The starting design is a nanobody (VHH) that sits against a plasmid stabilization protein from Pseudomonadota, reaching it with all three complementarity-determining regions (CDRs). Every structure here is a prediction, and every shift in binding is a computational model's assessment of it, not a measurement.

Target sequence: MRHFFSAEALSDLQRLHDFIAQENPAAASHVARELLDGISGLRRFPRMGKRVVIAPEQQAPDEIRDWLTGNYIVRYLILDDRIIILRIWHGKEDRG

Starting nanobody: EVKLVESGGGLVQPGGSLRLSCAASGSILSFTLMGWYRQTPGKQRDLVADILLLGDTYYGDSVKGRFTISRDNTKNTVYLQMNSLKPEDTAVYYCYGLSPSIRAYWGQGTQVTVSS

Residues are numbered sequentially along each chain, not by an antibody convention. In CDR1, T32 hydrogen-bonds to the target's helical E8. In CDR2, L53 and L54 rest on target A7, L52 covers the strand residues F4 and I84, and D56 also lies against F4. Binder D50 forms a salt bridge with target R82, while Y58 meets target D80, D81 and R82. CDR3 follows the stretch of target from Q58 to P61, places P100 against target E8, and sets I102 among target I54, I64 and R75.

Each mutant is compared with the parent sequence, meaning the best design up to that point.

## T32N

Replacing T32 in CDR1 with asparagine greatly reduces predicted binding. Threonine hydrogen-bonds to target E8, and although asparagine can also donate a hydrogen bond, its reach and shape differ. The mutant cannot be placed reliably on the target, so a geometric mismatch is only an inference.

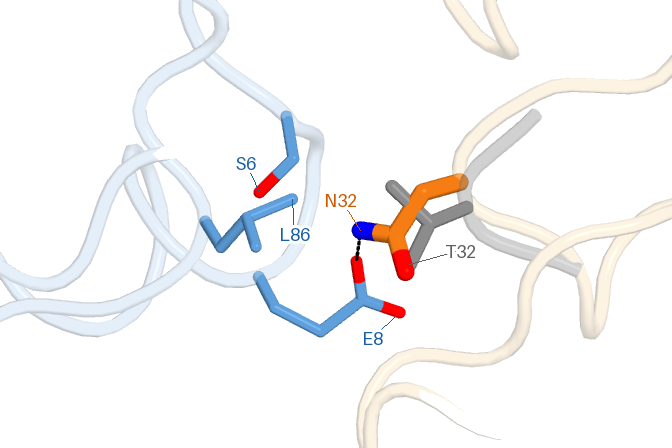
T32N beside target S6, E8 and L86, with the old side chain in gray, the new one in orange and target residues in blue. Here and below, any dashes link polar atoms that lie close in one sampled model; only those that persist from model to model count as bonds in the text.

## Y96D

With aspartate in place of Y96, at the base of CDR3, predicted binding is sharply reduced. The tyrosine lies against target P61, a common pairing of aromatic ring and proline. No dependable arrangement emerges for the mutant, but a small charged group is probably a poor partner for that nonpolar ring.

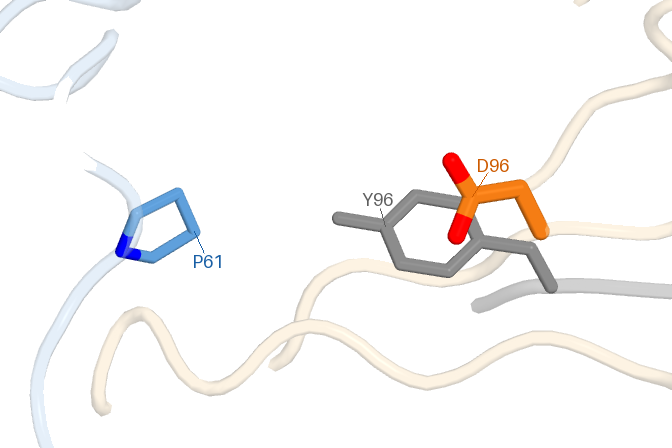
Y96D and target P61.

## D56G

The CDR2 change D56G reduces predicted binding. Glycine removes the side chain that rests on target F4 and gives the backbone more freedom. Either effect could be responsible, and the modelled complex is too uncertain to separate them.

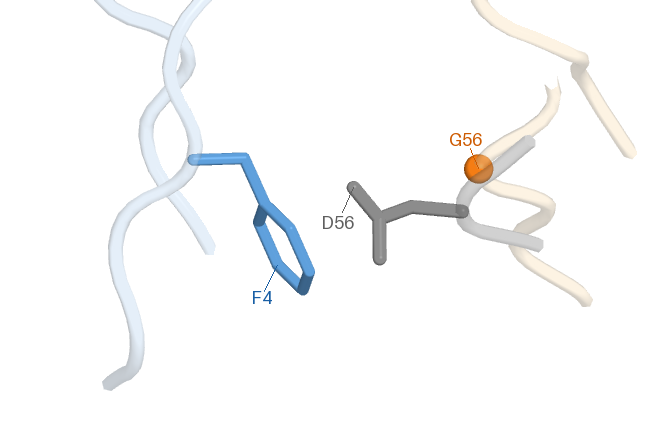
D56G beside target F4.

## I102R

Predicted binding is greatly reduced when I102 in CDR3 becomes arginine. Isoleucine nestles among target I54, I64 and R75, with a backbone hydrogen bond to Q58. Arginine would bring a positive charge to two hydrophobic residues and another arginine, a plausible conflict, though the mutant's position remains unresolved.

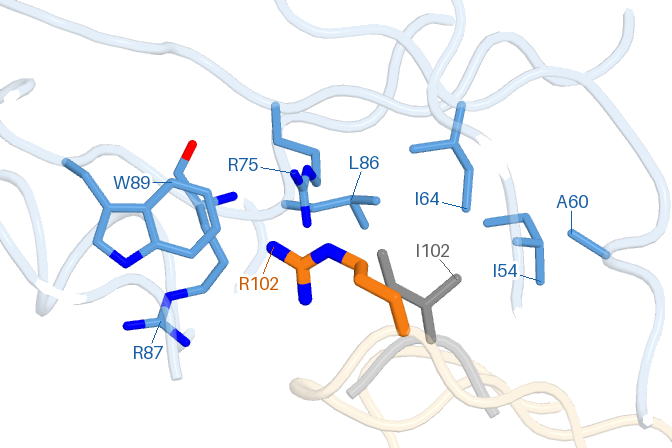
I102R among target residues including I54, I64 and R75.

## T32W

Tryptophan at CDR1 position 32 leaves predicted binding reduced. The hydroxyl that bonds to target E8 gives way to a bulky ring, and no trustworthy structure results. The loss is smaller than with asparagine, so size alone is not the explanation; threonine's particular shape and hydroxyl position may be what suits the site.

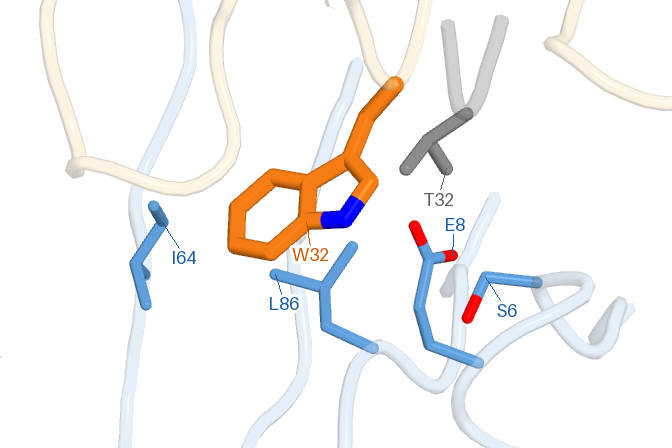
T32W with target S6, E8, I64 and L86.

## D50E

Lengthening D50 in CDR2 to glutamate strongly reduces predicted binding. The parent's aspartate forms a salt bridge with target R82, and glutamate carries the same charge one methylene farther out. This suggests that the placement of the charge matters, although the model cannot say with confidence where the mutant sits.

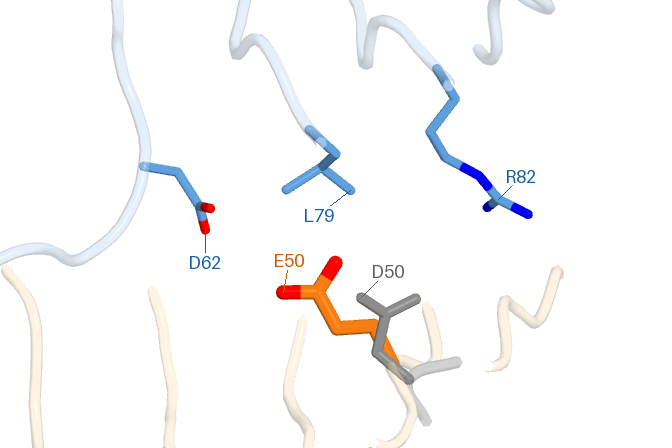
D50E near target D62, L79 and R82.

## Y58S

The CDR2 mutant Y58S shows reduced predicted binding. Tyrosine hydrogen-bonds to the target's loop residues D80 and D81 while lying against D80 and R82. Serine keeps a hydroxyl but probably lacks the reach and surface to do both jobs; its own contacts cannot be reliably assigned.

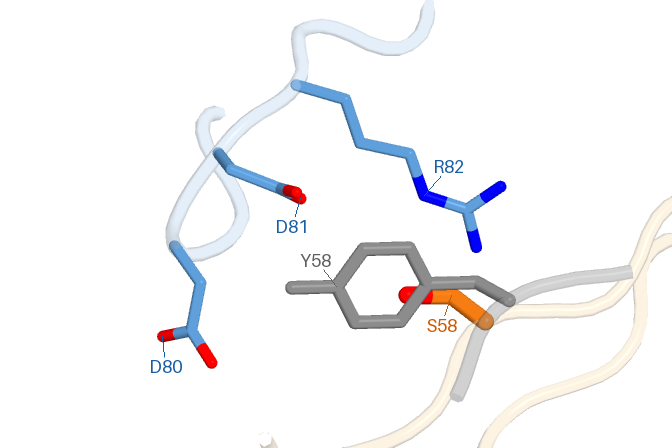
Y58S with target D80, D81 and R82.

## L53Q

Exchanging L53 in CDR2 for glutamine improves predicted binding. Leucine rests on target A7, whereas glutamine only grazes it, so the contacts do not explain the gain. A polar amide may simply suit a partly exposed position. L53Q is carried forward in the parent sequence.

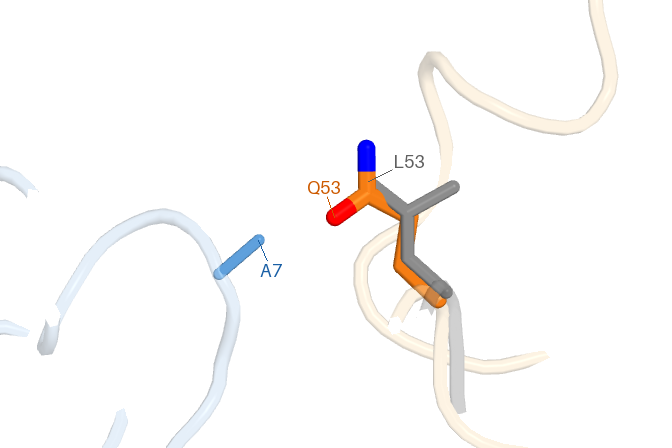
L53Q beside target A7.

## R103S

When R103 in CDR3 is shortened to serine, predicted binding is reduced. The long arginine side chain lies along target Q58, which serine scarcely reaches. The cost could come from that lost surface or from losing arginine's charged, hydrogen-bonding tip.

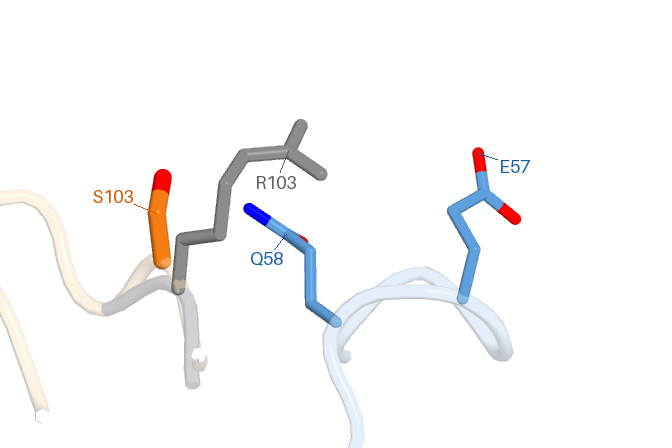
R103S near target E57 and Q58.

## L52S

Serine in place of L52 in CDR2 reduces predicted binding. Leucine covers target F4, while serine makes no lasting contact with the target. Binder L33 comes to rest on target I84, but this apparently does not make up for leaving the aromatic ring without its hydrophobic partner.

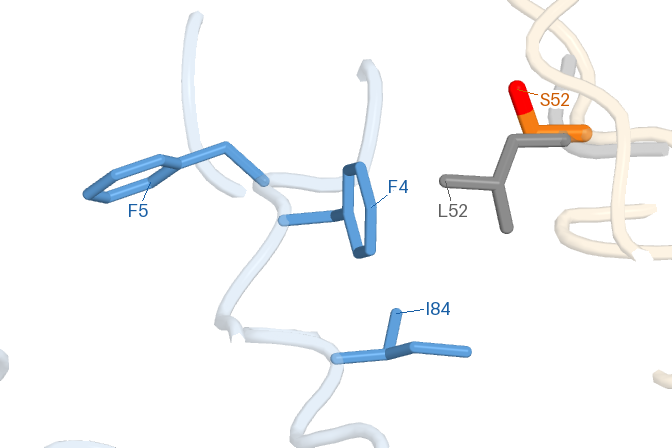
L52S with target F4, F5 and I84.

## I102L

Predicted binding is improved by the CDR3 change I102L. Leucine keeps the contacts with target I54 and I64 and makes a backbone hydrogen bond to Q58, seen in the starting design but absent from the parent's model. Binder L98 also regains target P61. Moving the side chain's branch point may let the loop settle better while preserving its hydrophobic character. I102L joins L53Q in the parent sequence.

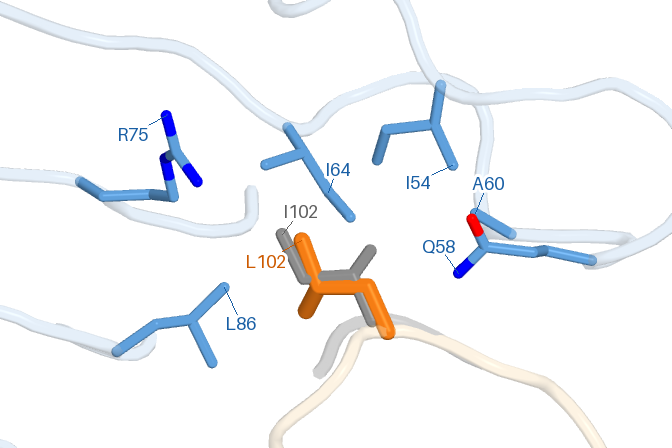
I102L among target residues including I54, Q58, I64 and R75.

## D50V

Putting valine at CDR2 position 50 greatly reduces predicted binding. The salt bridge to target R82 disappears, valine only brushes target L79, and the nanobody shifts. Binder D56 leaves target F4, and Y58 trades target D80 for I84, while CDR3 gains contacts with target A60 and P61. Together with D50E, this suggests that a precisely placed carboxylate holds CDR2 in register.

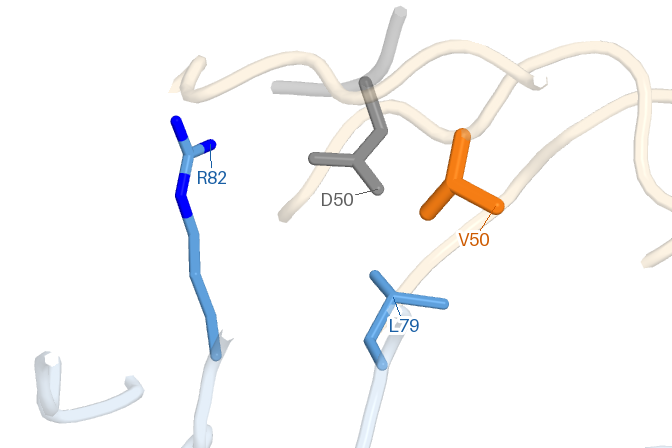
D50V near target L79 and R82.

## R103L

For the CDR3 mutant R103L, predicted binding is sharply reduced. Leucine still lies against target Q58 but cannot make the hydrogen bond that arginine, in this parent, donates to the backbone of target E57. Binder L52 also loses target I84. Since serine and leucine both fall short, arginine's long polar reach probably matters more than contact with Q58 alone.

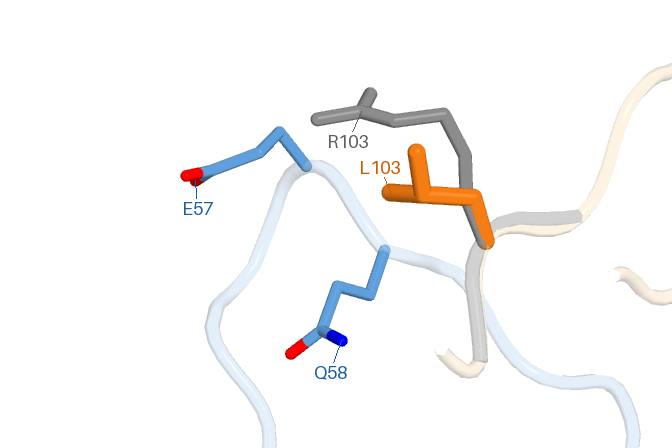
R103L beside target E57 and Q58.

## D56L

Changing D56 in CDR2 to leucine reduces predicted binding. Both side chains rest on target F4, but elsewhere binder L102 loses its backbone hydrogen bond to target Q58. The local contact does not account for the result, and an aromatic neighbour evidently does not guarantee that a hydrophobic residue will be preferred.

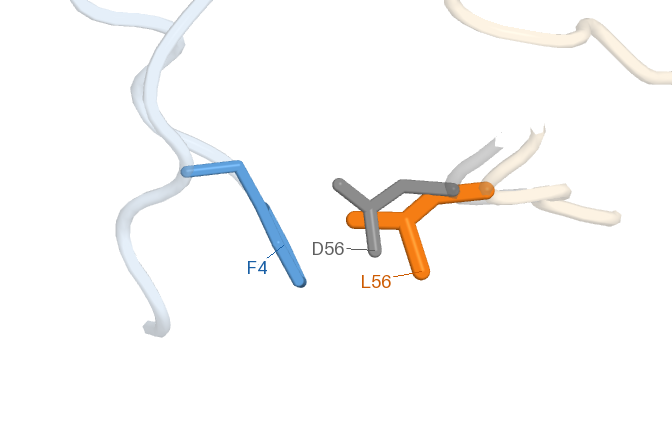
D56L and target F4.

## A104W

With tryptophan replacing A104 in CDR3, predicted binding is improved. Alanine touches target Q59 and shares a backbone hydrogen bond with Q58. Tryptophan keeps a backbone bond to Q58 and spreads across target Q58, A60, P61 and L77, probably covering nonpolar surface that a methyl group cannot reach.

The surrounding interface adjusts. Binder T32, L33 and Y37 gain packing against target E8, I84 and P61, respectively, while binder L98 leaves P61, and S101 and L102 give up their backbone bonds to Q58. A104W is added to the parent sequence.

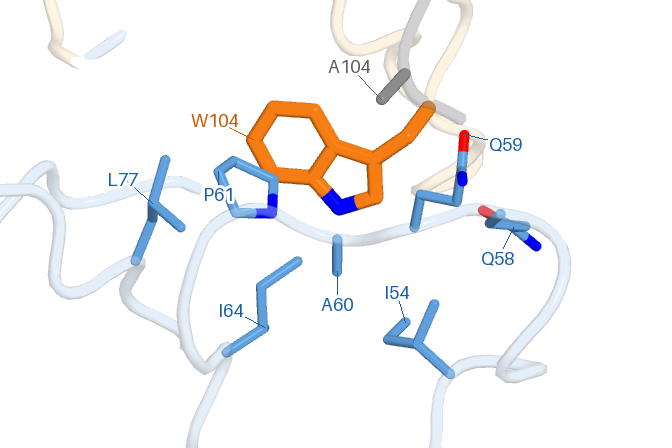
A104W among target residues including Q58, A60, P61 and L77.

## L33H

Histidine at CDR1 position 33 reduces predicted binding. Leucine lies on target I84, whereas histidine meets target L79, which loses its contact with binder L47. Binder T32 also gives up target E8, hydrogen bond included, and moves against L86. New hydrogen bonds from binder Y37 to target D62 and from Q53 to the backbone of target A7 apparently do not compensate. These hydrophobic strand residues seem to favor an aliphatic partner.

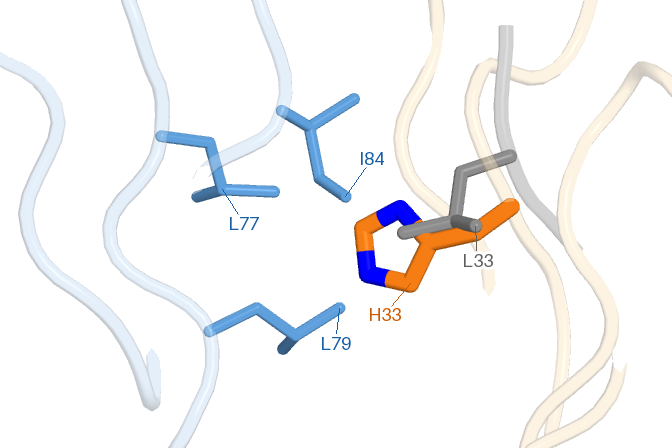
L33H with target L77, L79 and I84.

## D56E

Predicted binding is essentially unchanged by D56E in CDR2. Glutamate rests on target F4 as aspartate does. Set beside the losses with glycine and leucine, this suggests a preference for an acidic or at least polar side chain, with some latitude in length. The parent sequence keeps D56.

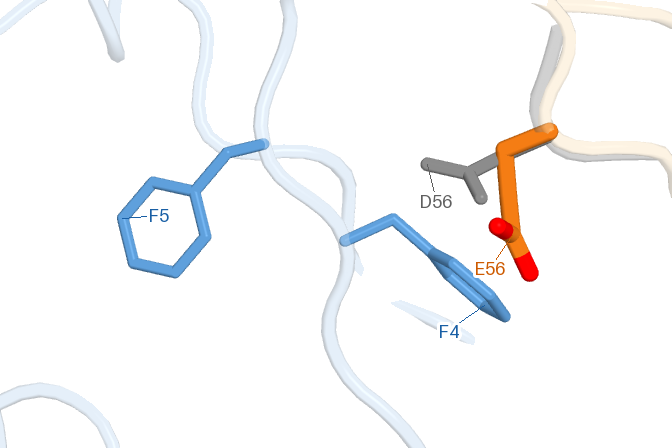
D56E near target F4 and F5.

## S99T

The CDR3 change S99T leaves predicted binding about the same. Neither residue makes a persistent contact with the target, which probably explains why an extra methyl group matters little. Elsewhere, binder L102 gains contact with target I54 and T32 loses its packing on target E8. The change is not retained.

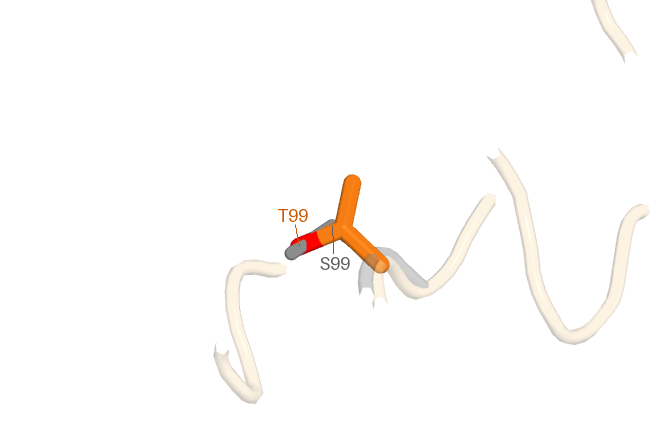
S99T, with no target residue close enough to be drawn.

## The resulting design

The best design combines L53Q, I102L and A104W. Its predicted binding is greatly improved over the start, and its interface is modelled with confidence.

Final nanobody: EVKLVESGGGLVQPGGSLRLSCAASGSILSFTLMGWYRQTPGKQRDLVADILQLGDTYYGDSVKGRFTISRDNTKNTVYLQMNSLKPEDTAVYYCYGLSPSLRWYWGQGTQVTVSS

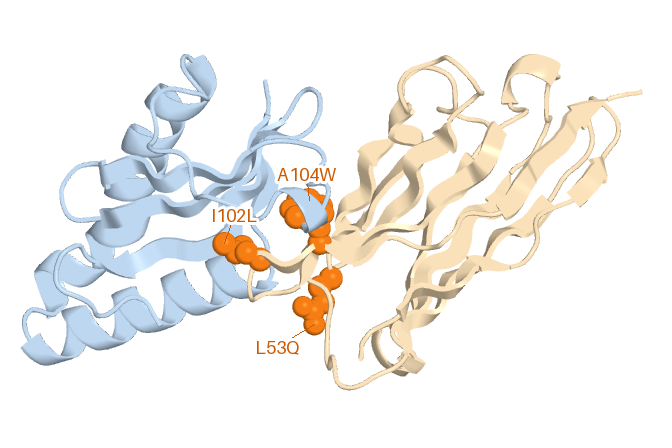
The whole final complex, with the target in pale blue, the binder in pale orange and the side chains that differ from the start as orange spheres.

## What this target wants from a binder

The predictions favor a few closely fitted polar residues on the binder: aspartate at 50 for the salt bridge to target R82, threonine at 32 for the hydrogen bond to E8, and tyrosine at 58 to span D80 and R82. Arginine is preferred over serine or leucine at binder position 103, although it has no steady target contact in the final model. Position 56 accepts either acidic residue, and 53 does better with glutamine than with leucine.

Nonpolar contacts carry much of the rest. The predictions favor binder leucines at 33 and 52 over target I84 and F4, leucine at 102 against target I64 and R75, and tryptophan at 104 across target Q58, A60, P61 and L77. The nanobody's framework also takes part, with Y37 and W106 on target P61, L47 on target L79, and hydrogen bonds from W106 to the backbone of target Q58 and Q59, though these positions are untested.

On the same predicted evidence, the changes to avoid are aspartate at 96, arginine at 102, histidine at 33, glycine or leucine at 56, and trimming 52 or 58 to serine. Similar chemistry is no safeguard at the fitted polar sites, where T32N and D50E both cost a great deal of predicted binding. The model favors keeping those side chains as they are while fitting CDR3 to the target with hydrophobic residues of suitable shape.